The target here is an ABC-type transport auxiliary lipoprotein family protein from Helicobacter, and the sequence shown may be one domain of it. The binder is a minibinder of 79 residues. Every interface described below is a computer model, and every verdict on binding is a prediction calculated from such models, not a laboratory measurement.

Target sequence: MRQILFLGISAILFAGCFSKQIQEQNKYEIYTPLNNKECQKYITISYLGIEVAQKINSTKIAYKENNNKLEYFAKNKWASNLQDMLEITLNKIAKNNCIALSDNNSPESMKLKVLDLYFDESSNKAVFNAILELGERQIWIAKHTKVEEGDFSKIINALNSTINSGLDEALGEI

Starting design: SLEEVLERIRSVSPEDQAEFREQLRQVVAASSNEDELDKRLSELRKRYAGNPPLAEAVKRVKLAIWAGDVEEVLERILQ

Backbone model:
């Protein structure tokens, strides 16, 4: 029974179902909208950059089925390295919060450390963990967003929402 | 996890398990590629909305498509 079923599934998958698989990889961006806010004044902060954990600092999109194993989607990728996309996102969210990120010496400095970004299958949530360092002060970001039913774009939407809300909340506290 | 999905399927009546497995086999057989399979699985999940263990099993197969291990997962579910 089991071997007959296995052979039947394998034969279907090899002989017919997937014999015409010519599929491009799907490439996704982090989408971060600019708001309509007119800033009367900007807070200028010396920008020290972003550090992204090596495990997620690539074009691979991470997921977990349990806490101990980090895995990556096979055909769904970030359009560019995660750090490059987060650089763009951080600049947009800073603008939305009337913050000017500068190379100039300022009394206040900022560095972002990104610790986790993944889809958690067991809880069906996108997870974003990071630390925003402001001088000697730390703002811990721990955000999650439930993934709506649908195709893979729903995972991307939740990942985007979790990043954007986490960074906006943290930068809004400045 | 896949193990939790398999355990939940076993909690469903034998009649509903057998029907589910046959429906899943038909969806796989009808699909020419993974994109078509994913689309048909979305419809199959809707049909099982009233049976959460089976709806979650369909969701796990969709994850397997995206993760690249769909053949292994289907073998485990269709046993």

In its modelled pose, the starting design meets the target mostly through helices 3 and 4. On helix 3, the binder's E34 and L37 rest against the target's F18, E34 also forms a salt bridge with the target's K75, and R45 pairs with the target's E149. On helix 4, L63 touches the target's F73 and E121, while W66 sits among F73, D151, F152 and I155 and shares a backbone-to-backbone hydrogen bond with A74. Nearby, A67 lies against the target's Y63, R60 forms a salt bridge with E65, and K59 reaches N124. Farther along, L78 on helix 5 contacts the target's I9.

The first mutant carries E75V, on helix 5. With E75V, the predicted hold of the binder on the target is essentially unchanged, and the parent stays as it is. Neither the old glutamate nor the new valine makes a steady contact with the target, so swapping charge for grease has little to act on here, although the modelled pose shifts somewhat.

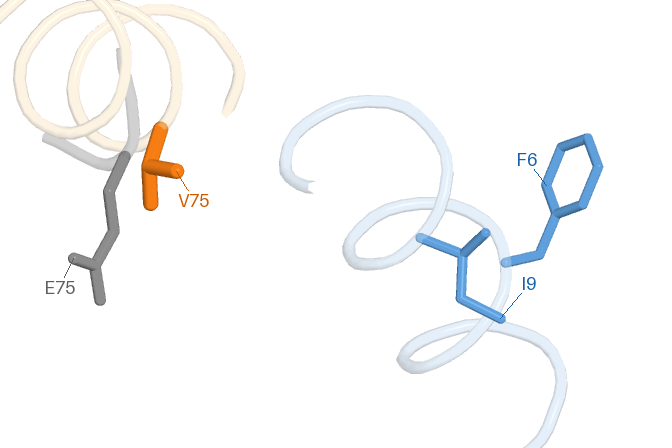
Close-up of E75V, with the old side chain in gray, the new one in orange and the target's F6 and I9 in blue. These views use one predicted model apiece and draw its polar contacts as dashes; the text follows the consensus of the predictions, so the two can differ.

The next mutant carries L63F, on helix 4. According to the prediction, the L63F variant binds the target better than the parent, and it becomes the new parent. L63 touches the target's F73 and E121; F63 keeps both and adds Y63, E65 and F119. A likely reason is that the larger, aromatic side chain covers more of a patch that is itself rich in aromatic residues.

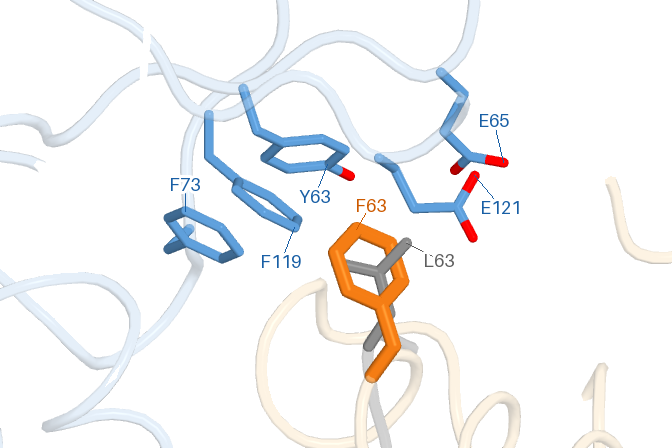
Close-up of L63F beside the target's Y63, E65, F73, F119 and E121.

Now three replacements come together: E34N and R45T on helix 3, and A67G on helix 4. Computed against the parent, the outcome is strongly negative for binding, and the parent is kept. N34 loses the salt bridge with the target's K75 and most of the contact with F18, T45 loses the salt bridge with E149, and G67 only grazes the target's Y63. Losing two charge pairs probably hurts, but the mutant can't say how much each replacement costs.

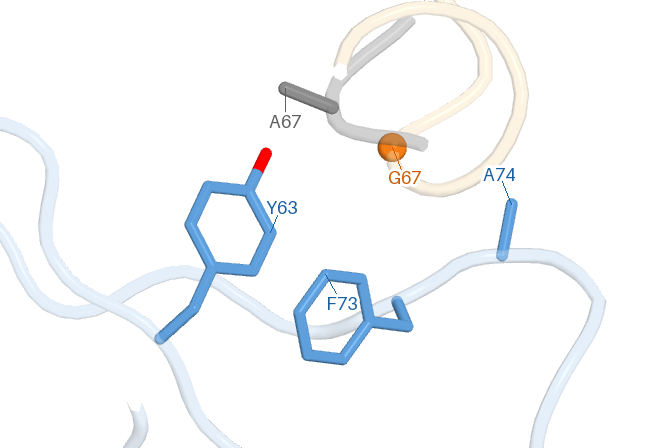
Close-up of A67G near the target's Y63, F73 and A74.

The following mutant combines R60H on helix 4, G68D in the loop after it, and E71R on helix 5. It is likely to bind the target less avidly than the parent, which therefore stays. H60 gives up the salt bridge with the target's E65 for a hydrogen bond to E121. D68 gains contact with A74, while R71 loses most of its predecessor's contact with F14. New hydrogen bonds from the binder's S1 backbone and K59 evidently don't compensate, and the blame can't be divided among the three.

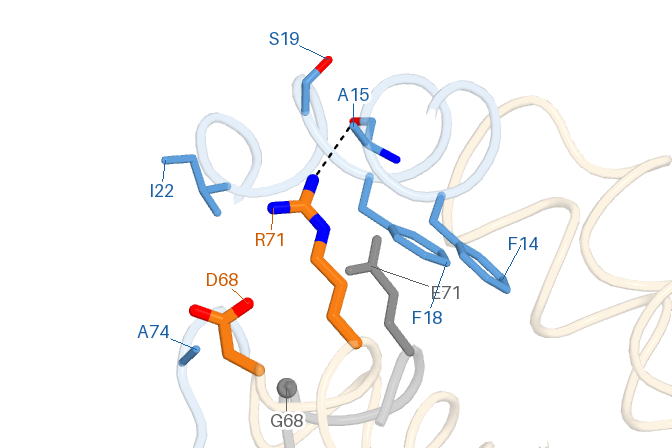
Close-up of G68D and E71R, with the target's F14, A15, F18, S19, I22 and A74.

V5L on helix 1, E34R on helix 3 and W66R on helix 4 are made together next. For this variant, the interface with the target is predicted to bind far worse, and the parent is retained. The model no longer settles on a reliable pose, so there are no new contacts to read. In the parent, W66 sits among the target's F73, F152 and I155, and a charged arginine plausibly suits that greasy setting poorly. E34R also puts a positive charge where the parent pairs with the target's K75, so the loss has more than one possible source.

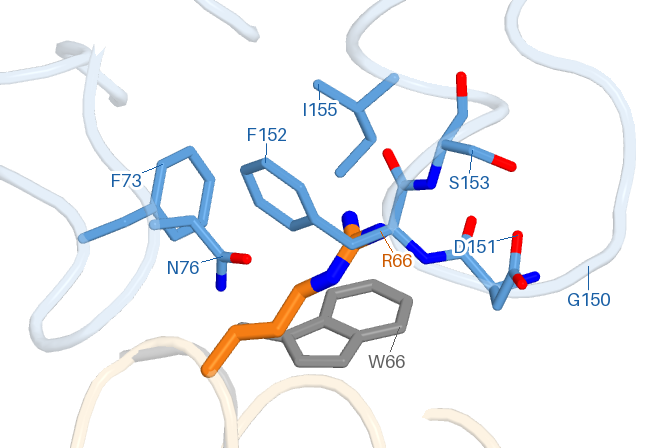
Close-up of W66R, laid onto the earlier design's pose, with the target's F73, N76, G150, D151, F152, S153 and I155.

The next mutant carries N33E, in the loop before helix 3. If the binder undergoes N33E, its complex with the target is expected to form about as readily, so the parent stands. N33 makes only faint contact with the target's C17 and F18, and E33 makes equally faint contact with F18 and Q21. The pose shifts, but little is at stake at this spot.

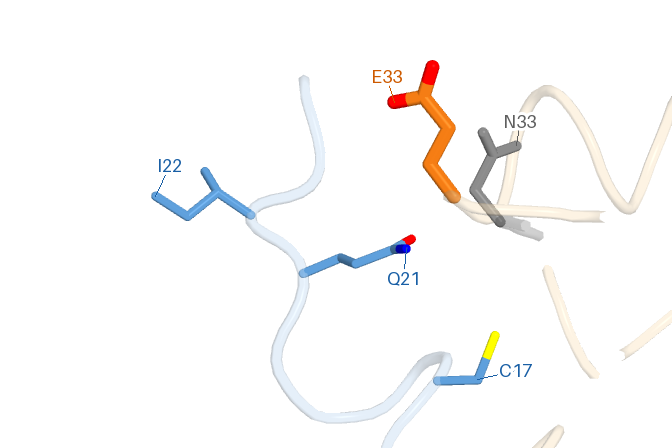
Close-up of N33E near the target's C17, Q21 and I22.

Position 63 returns with F63Y. With F63Y, the predicted hold on the target loosens greatly, and the parent remains. Y63 of the binder still touches the target's F119 and E121 but loses Y63, E65 and F73, and a new hydrogen bond from the binder's K59 to N124 doesn't make up for it. The two side chains differ by a single hydroxyl, so its added polarity is the likely culprit in this largely aromatic patch.

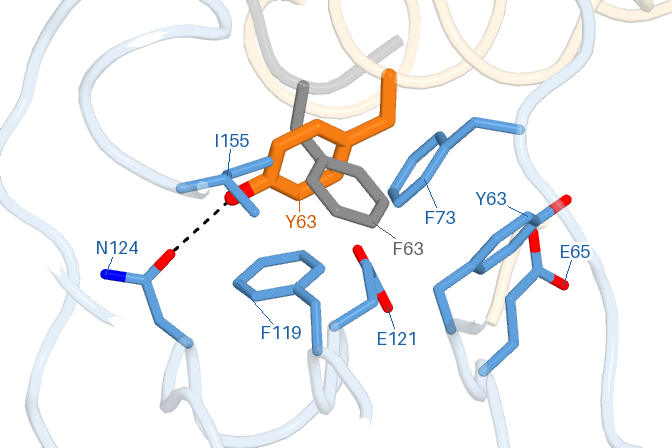
Close-up of F63Y, with the target's Y63, E65, F73, F119, E121, N124 and I155.

Three replacements follow at once: S1K at the start of the chain, and F63D and W66L on helix 4. According to the prediction, this variant binds the target much worse than the parent, which is kept. Again no dependable pose emerges. The mutant strips both large aromatics from helix 4, and the charged aspartate in particular seems ill suited to the patch that F63 covers. The separate effects of the three stay unresolved.

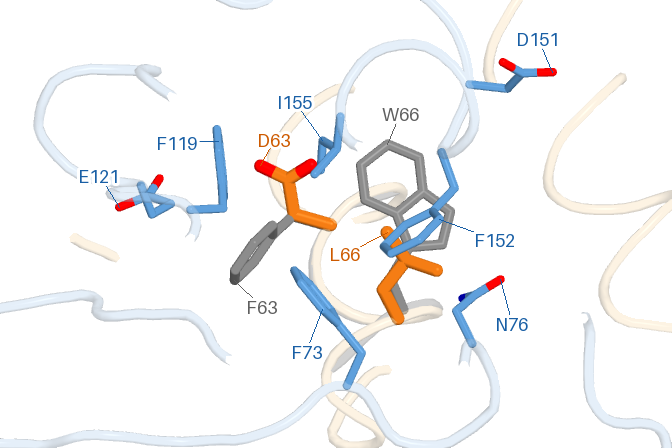
Close-up of F63D and W66L, laid onto the earlier design's pose, with the target's F73, N76, F119, E121, D151, F152 and I155.

The next mutant carries G68N, in the loop between helices 4 and 5. Computed against the parent, G68N comes out negative for binding, and the parent stays. This is instructive, because N68 makes more contact than G68 does, resting on the target's I22 and A74. The pose shifts as well, so perhaps the larger side chain crowds a place that suits glycine.

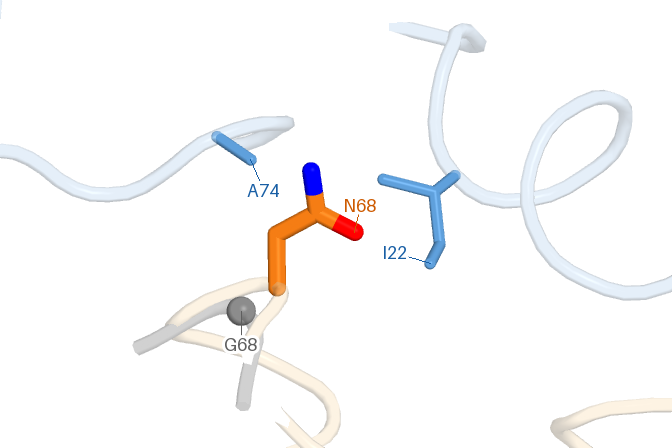
Close-up of G68N beside the target's I22 and A74.

S31D in the loop before helix 3, E34R on helix 3 and K62I on helix 4 now arrive together. The variant is likely to bind the target less avidly than the parent, so nothing is carried forward. R34 loses its predecessor's firm contact with the target's F18 and its salt bridge with K75, and two positive charges near each other should repel. I62 drops a faint contact with G150, while L74 of the binder gains F18 as the pose shifts. The combination hides each replacement's share.

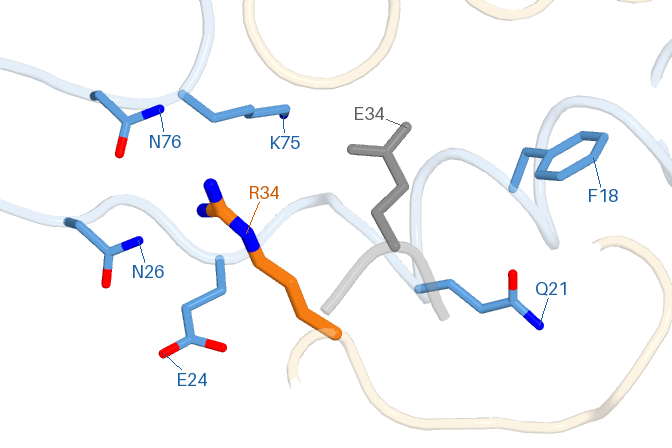
Close-up of E34R, with the target's F18, Q21, E24, N26, K75 and N76.

The next mutant combines S32Q, in the loop before helix 3, with E71S and E75K on helix 5. For this variant, the interface with the target is predicted to bind no differently, and the parent holds. S71 gives up its predecessor's contact with the target's F14 for a faint one with F18, Q32 loses a slight touch on C17, and residue 75 of the binder contacts nothing steadily either way. These look like marginal positions, though opposing small effects could cancel.

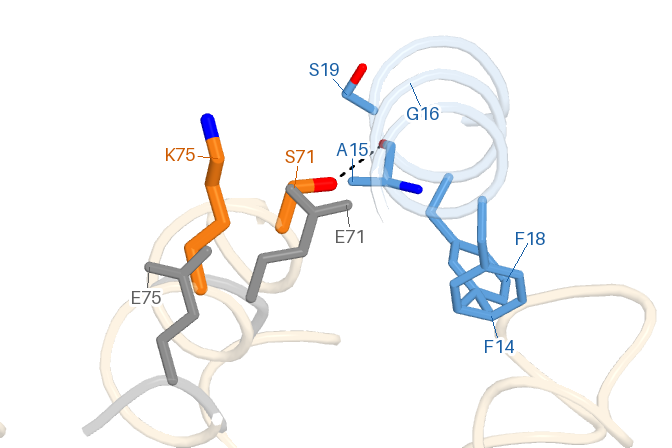
Close-up of E71S and E75K, with the target's F14, A15, G16, F18 and S19.

S32H changes the same loop position alone. If the binder undergoes S32H, its complex with the target is expected to form about as readily, and the parent is unchanged. The histidine has no steady contact, and the serine had only a faint one. The binder's K59 gains a hydrogen bond to N124, with no visible benefit to the prediction.

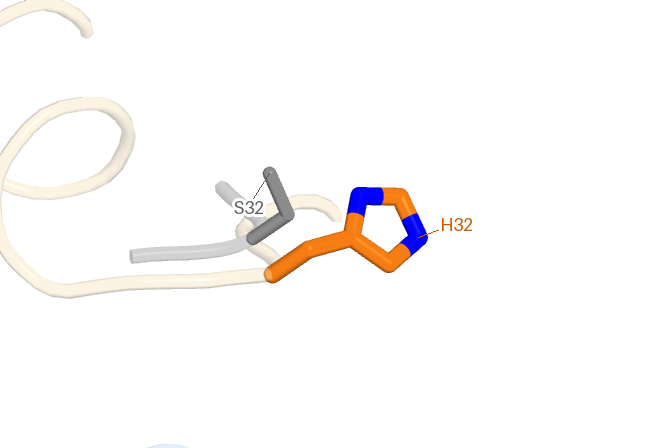
Close-up of S32H, where no target residue lies near enough to be drawn.

The next mutant carries D69K, at the start of helix 5. With D69K, the predicted hold on the target tightens greatly, and this variant becomes the new parent. D69 has no steady contact, whereas K69 forms salt bridges with the target's E65 and E71 and a hydrogen bond to its Y63. The inference is simple: this corner of the target is negatively charged, so a positive side chain suits it and a negative one doesn't.

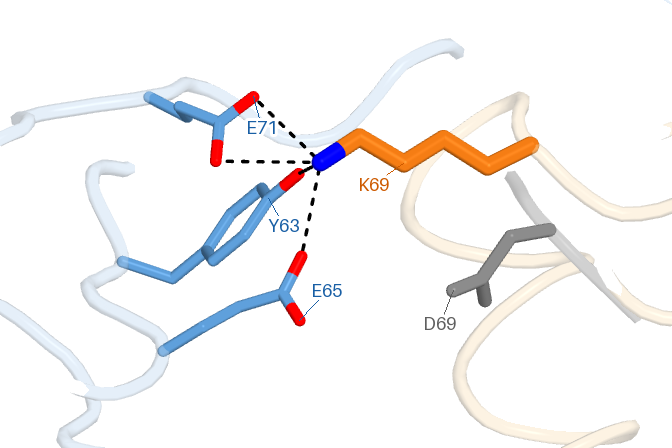
Close-up of D69K reaching the target's Y63, E65 and E71.

E75Q follows, on helix 5. According to the prediction, the E75Q variant binds the target no differently from the parent, which stays. Neither side chain touches the target steadily, so removing the charge changes little.

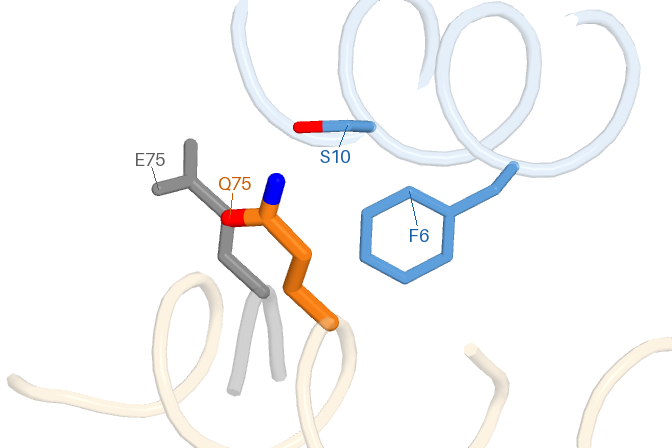
Close-up of E75Q near the target's F6 and S10.

N33V before helix 3, E34W on helix 3 and A67V on helix 4 are combined next. Computed against the parent, the outcome is negative for binding, and the parent is kept. W34 and V67 both gain contacts, W34 with the target's K20 and Q21 and V67 with F73, and R60 gains a salt bridge with E121. Yet V33 loses its firm contact with Q21, and K69 loses its hydrogen bond to the target's Y63 as the pose shifts. More contact is not automatically better, and no single replacement can be blamed.

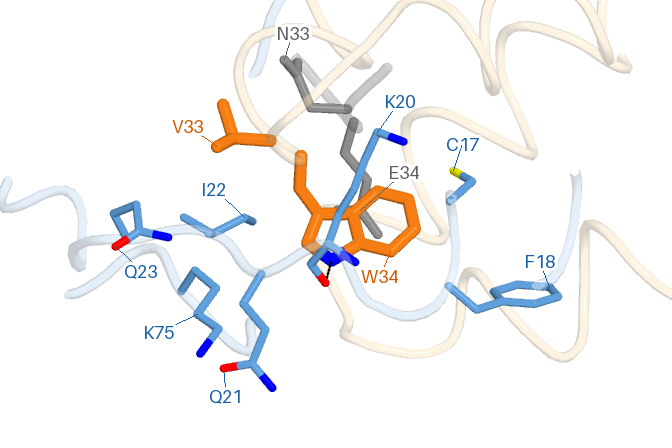
Close-up of N33V and E34W, with the target's C17, F18, K20, Q21, I22, Q23 and K75.

The next mutant carries S42N on helix 3, E75V on helix 5 and Q79F at the chain's end. It is likely to bind the target more avidly than the parent, and it takes over as the new parent. The contacts don't explain why: N42 keeps the hydrogen bond to the target's D151 that S42 makes, V75 touches nothing steadily, and F79 loses a faint contact with L7. The gain belongs to the set.

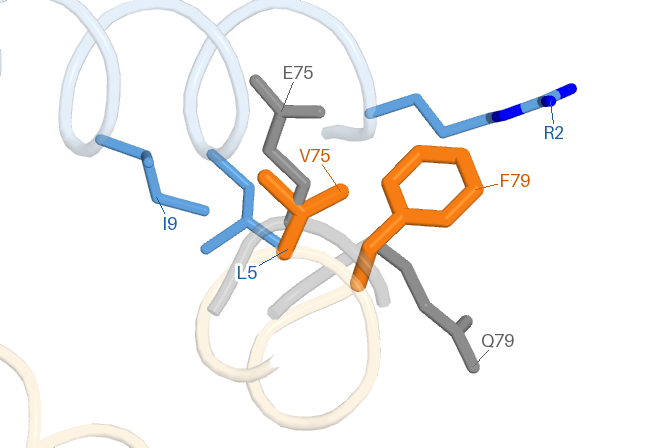
Close-up of E75V and Q79F, with the target's R2, L5 and I9.

Another mutant combines N42S on helix 3, F63L on helix 4 and F79Q at the chain's end. For this variant, the interface with the target is predicted to bind far worse, so the parent stands. L63 loses the target's Y63 and E65, S42 makes no steady contact, and the binder's K62 loses its salt bridge with D151. The smaller, non-aromatic leucine probably contributes, but the three replacements are not separated.

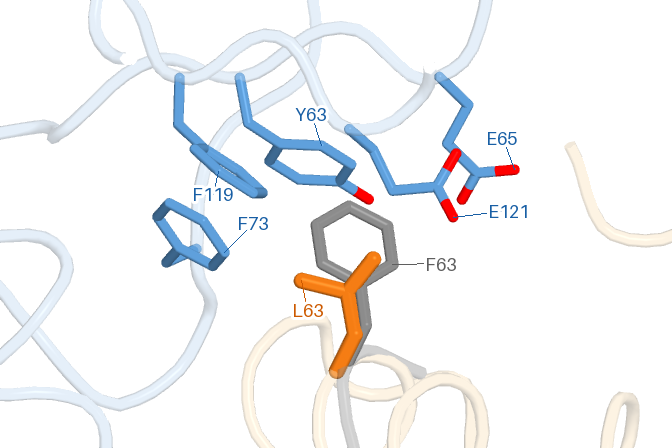
Close-up of F63L, with the target's Y63, E65, F73, F119 and E121.

The overall best is therefore the parent that carries L63F, D69K, S42N, E75V and Q79F, and it is predicted to bind far better than the starting design.

Final design: SLEEVLERIRSVSPEDQAEFREQLRQVVAASSNEDELDKRLNELRKRYAGNPPLAEAVKRVKFAIWAGKVEEVLVRILF

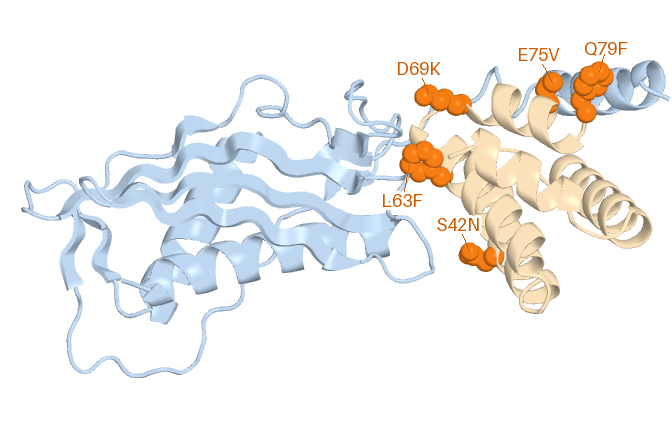
The whole final complex, with the target in pale blue, the binder in pale orange and the side chains that differ from the start as orange spheres.

What do the predictions favor against this target? Above all, an aromatic, nonpolar side chain at position 63 of the binder, facing the target's Y63, F73 and F119. Phenylalanine beats leucine there and, by a wide margin, tyrosine. Position 69 favors a positive charge, which can pair with the target's E65 and E71. These two lessons are the firmest, because single replacements support them.

Others are more tentative. W66 is best kept among the target's F73, F152 and I155, since both mutants that replace it fare far worse, though always alongside other changes. E34 also looks worth keeping near the target's F18 and K75: asparagine, arginine and tryptophan all appear there in weaker mutants, again never alone. R45 and R60 plausibly matter for their pairing with acidic target residues, and N42 offers a hydrogen bond to D151, but none of the three is tested by itself. Position 68 favors glycine, as asparagine alone weakens the prediction despite adding contacts.

By contrast, positions 32 and 75 tolerate varied side chains with little predicted effect, and N33E is neutral too. The things to avoid are polar or charged groups in the aromatic patch, negative charge facing E65 and E71, and the assumption that extra contacts always improve the predicted binding.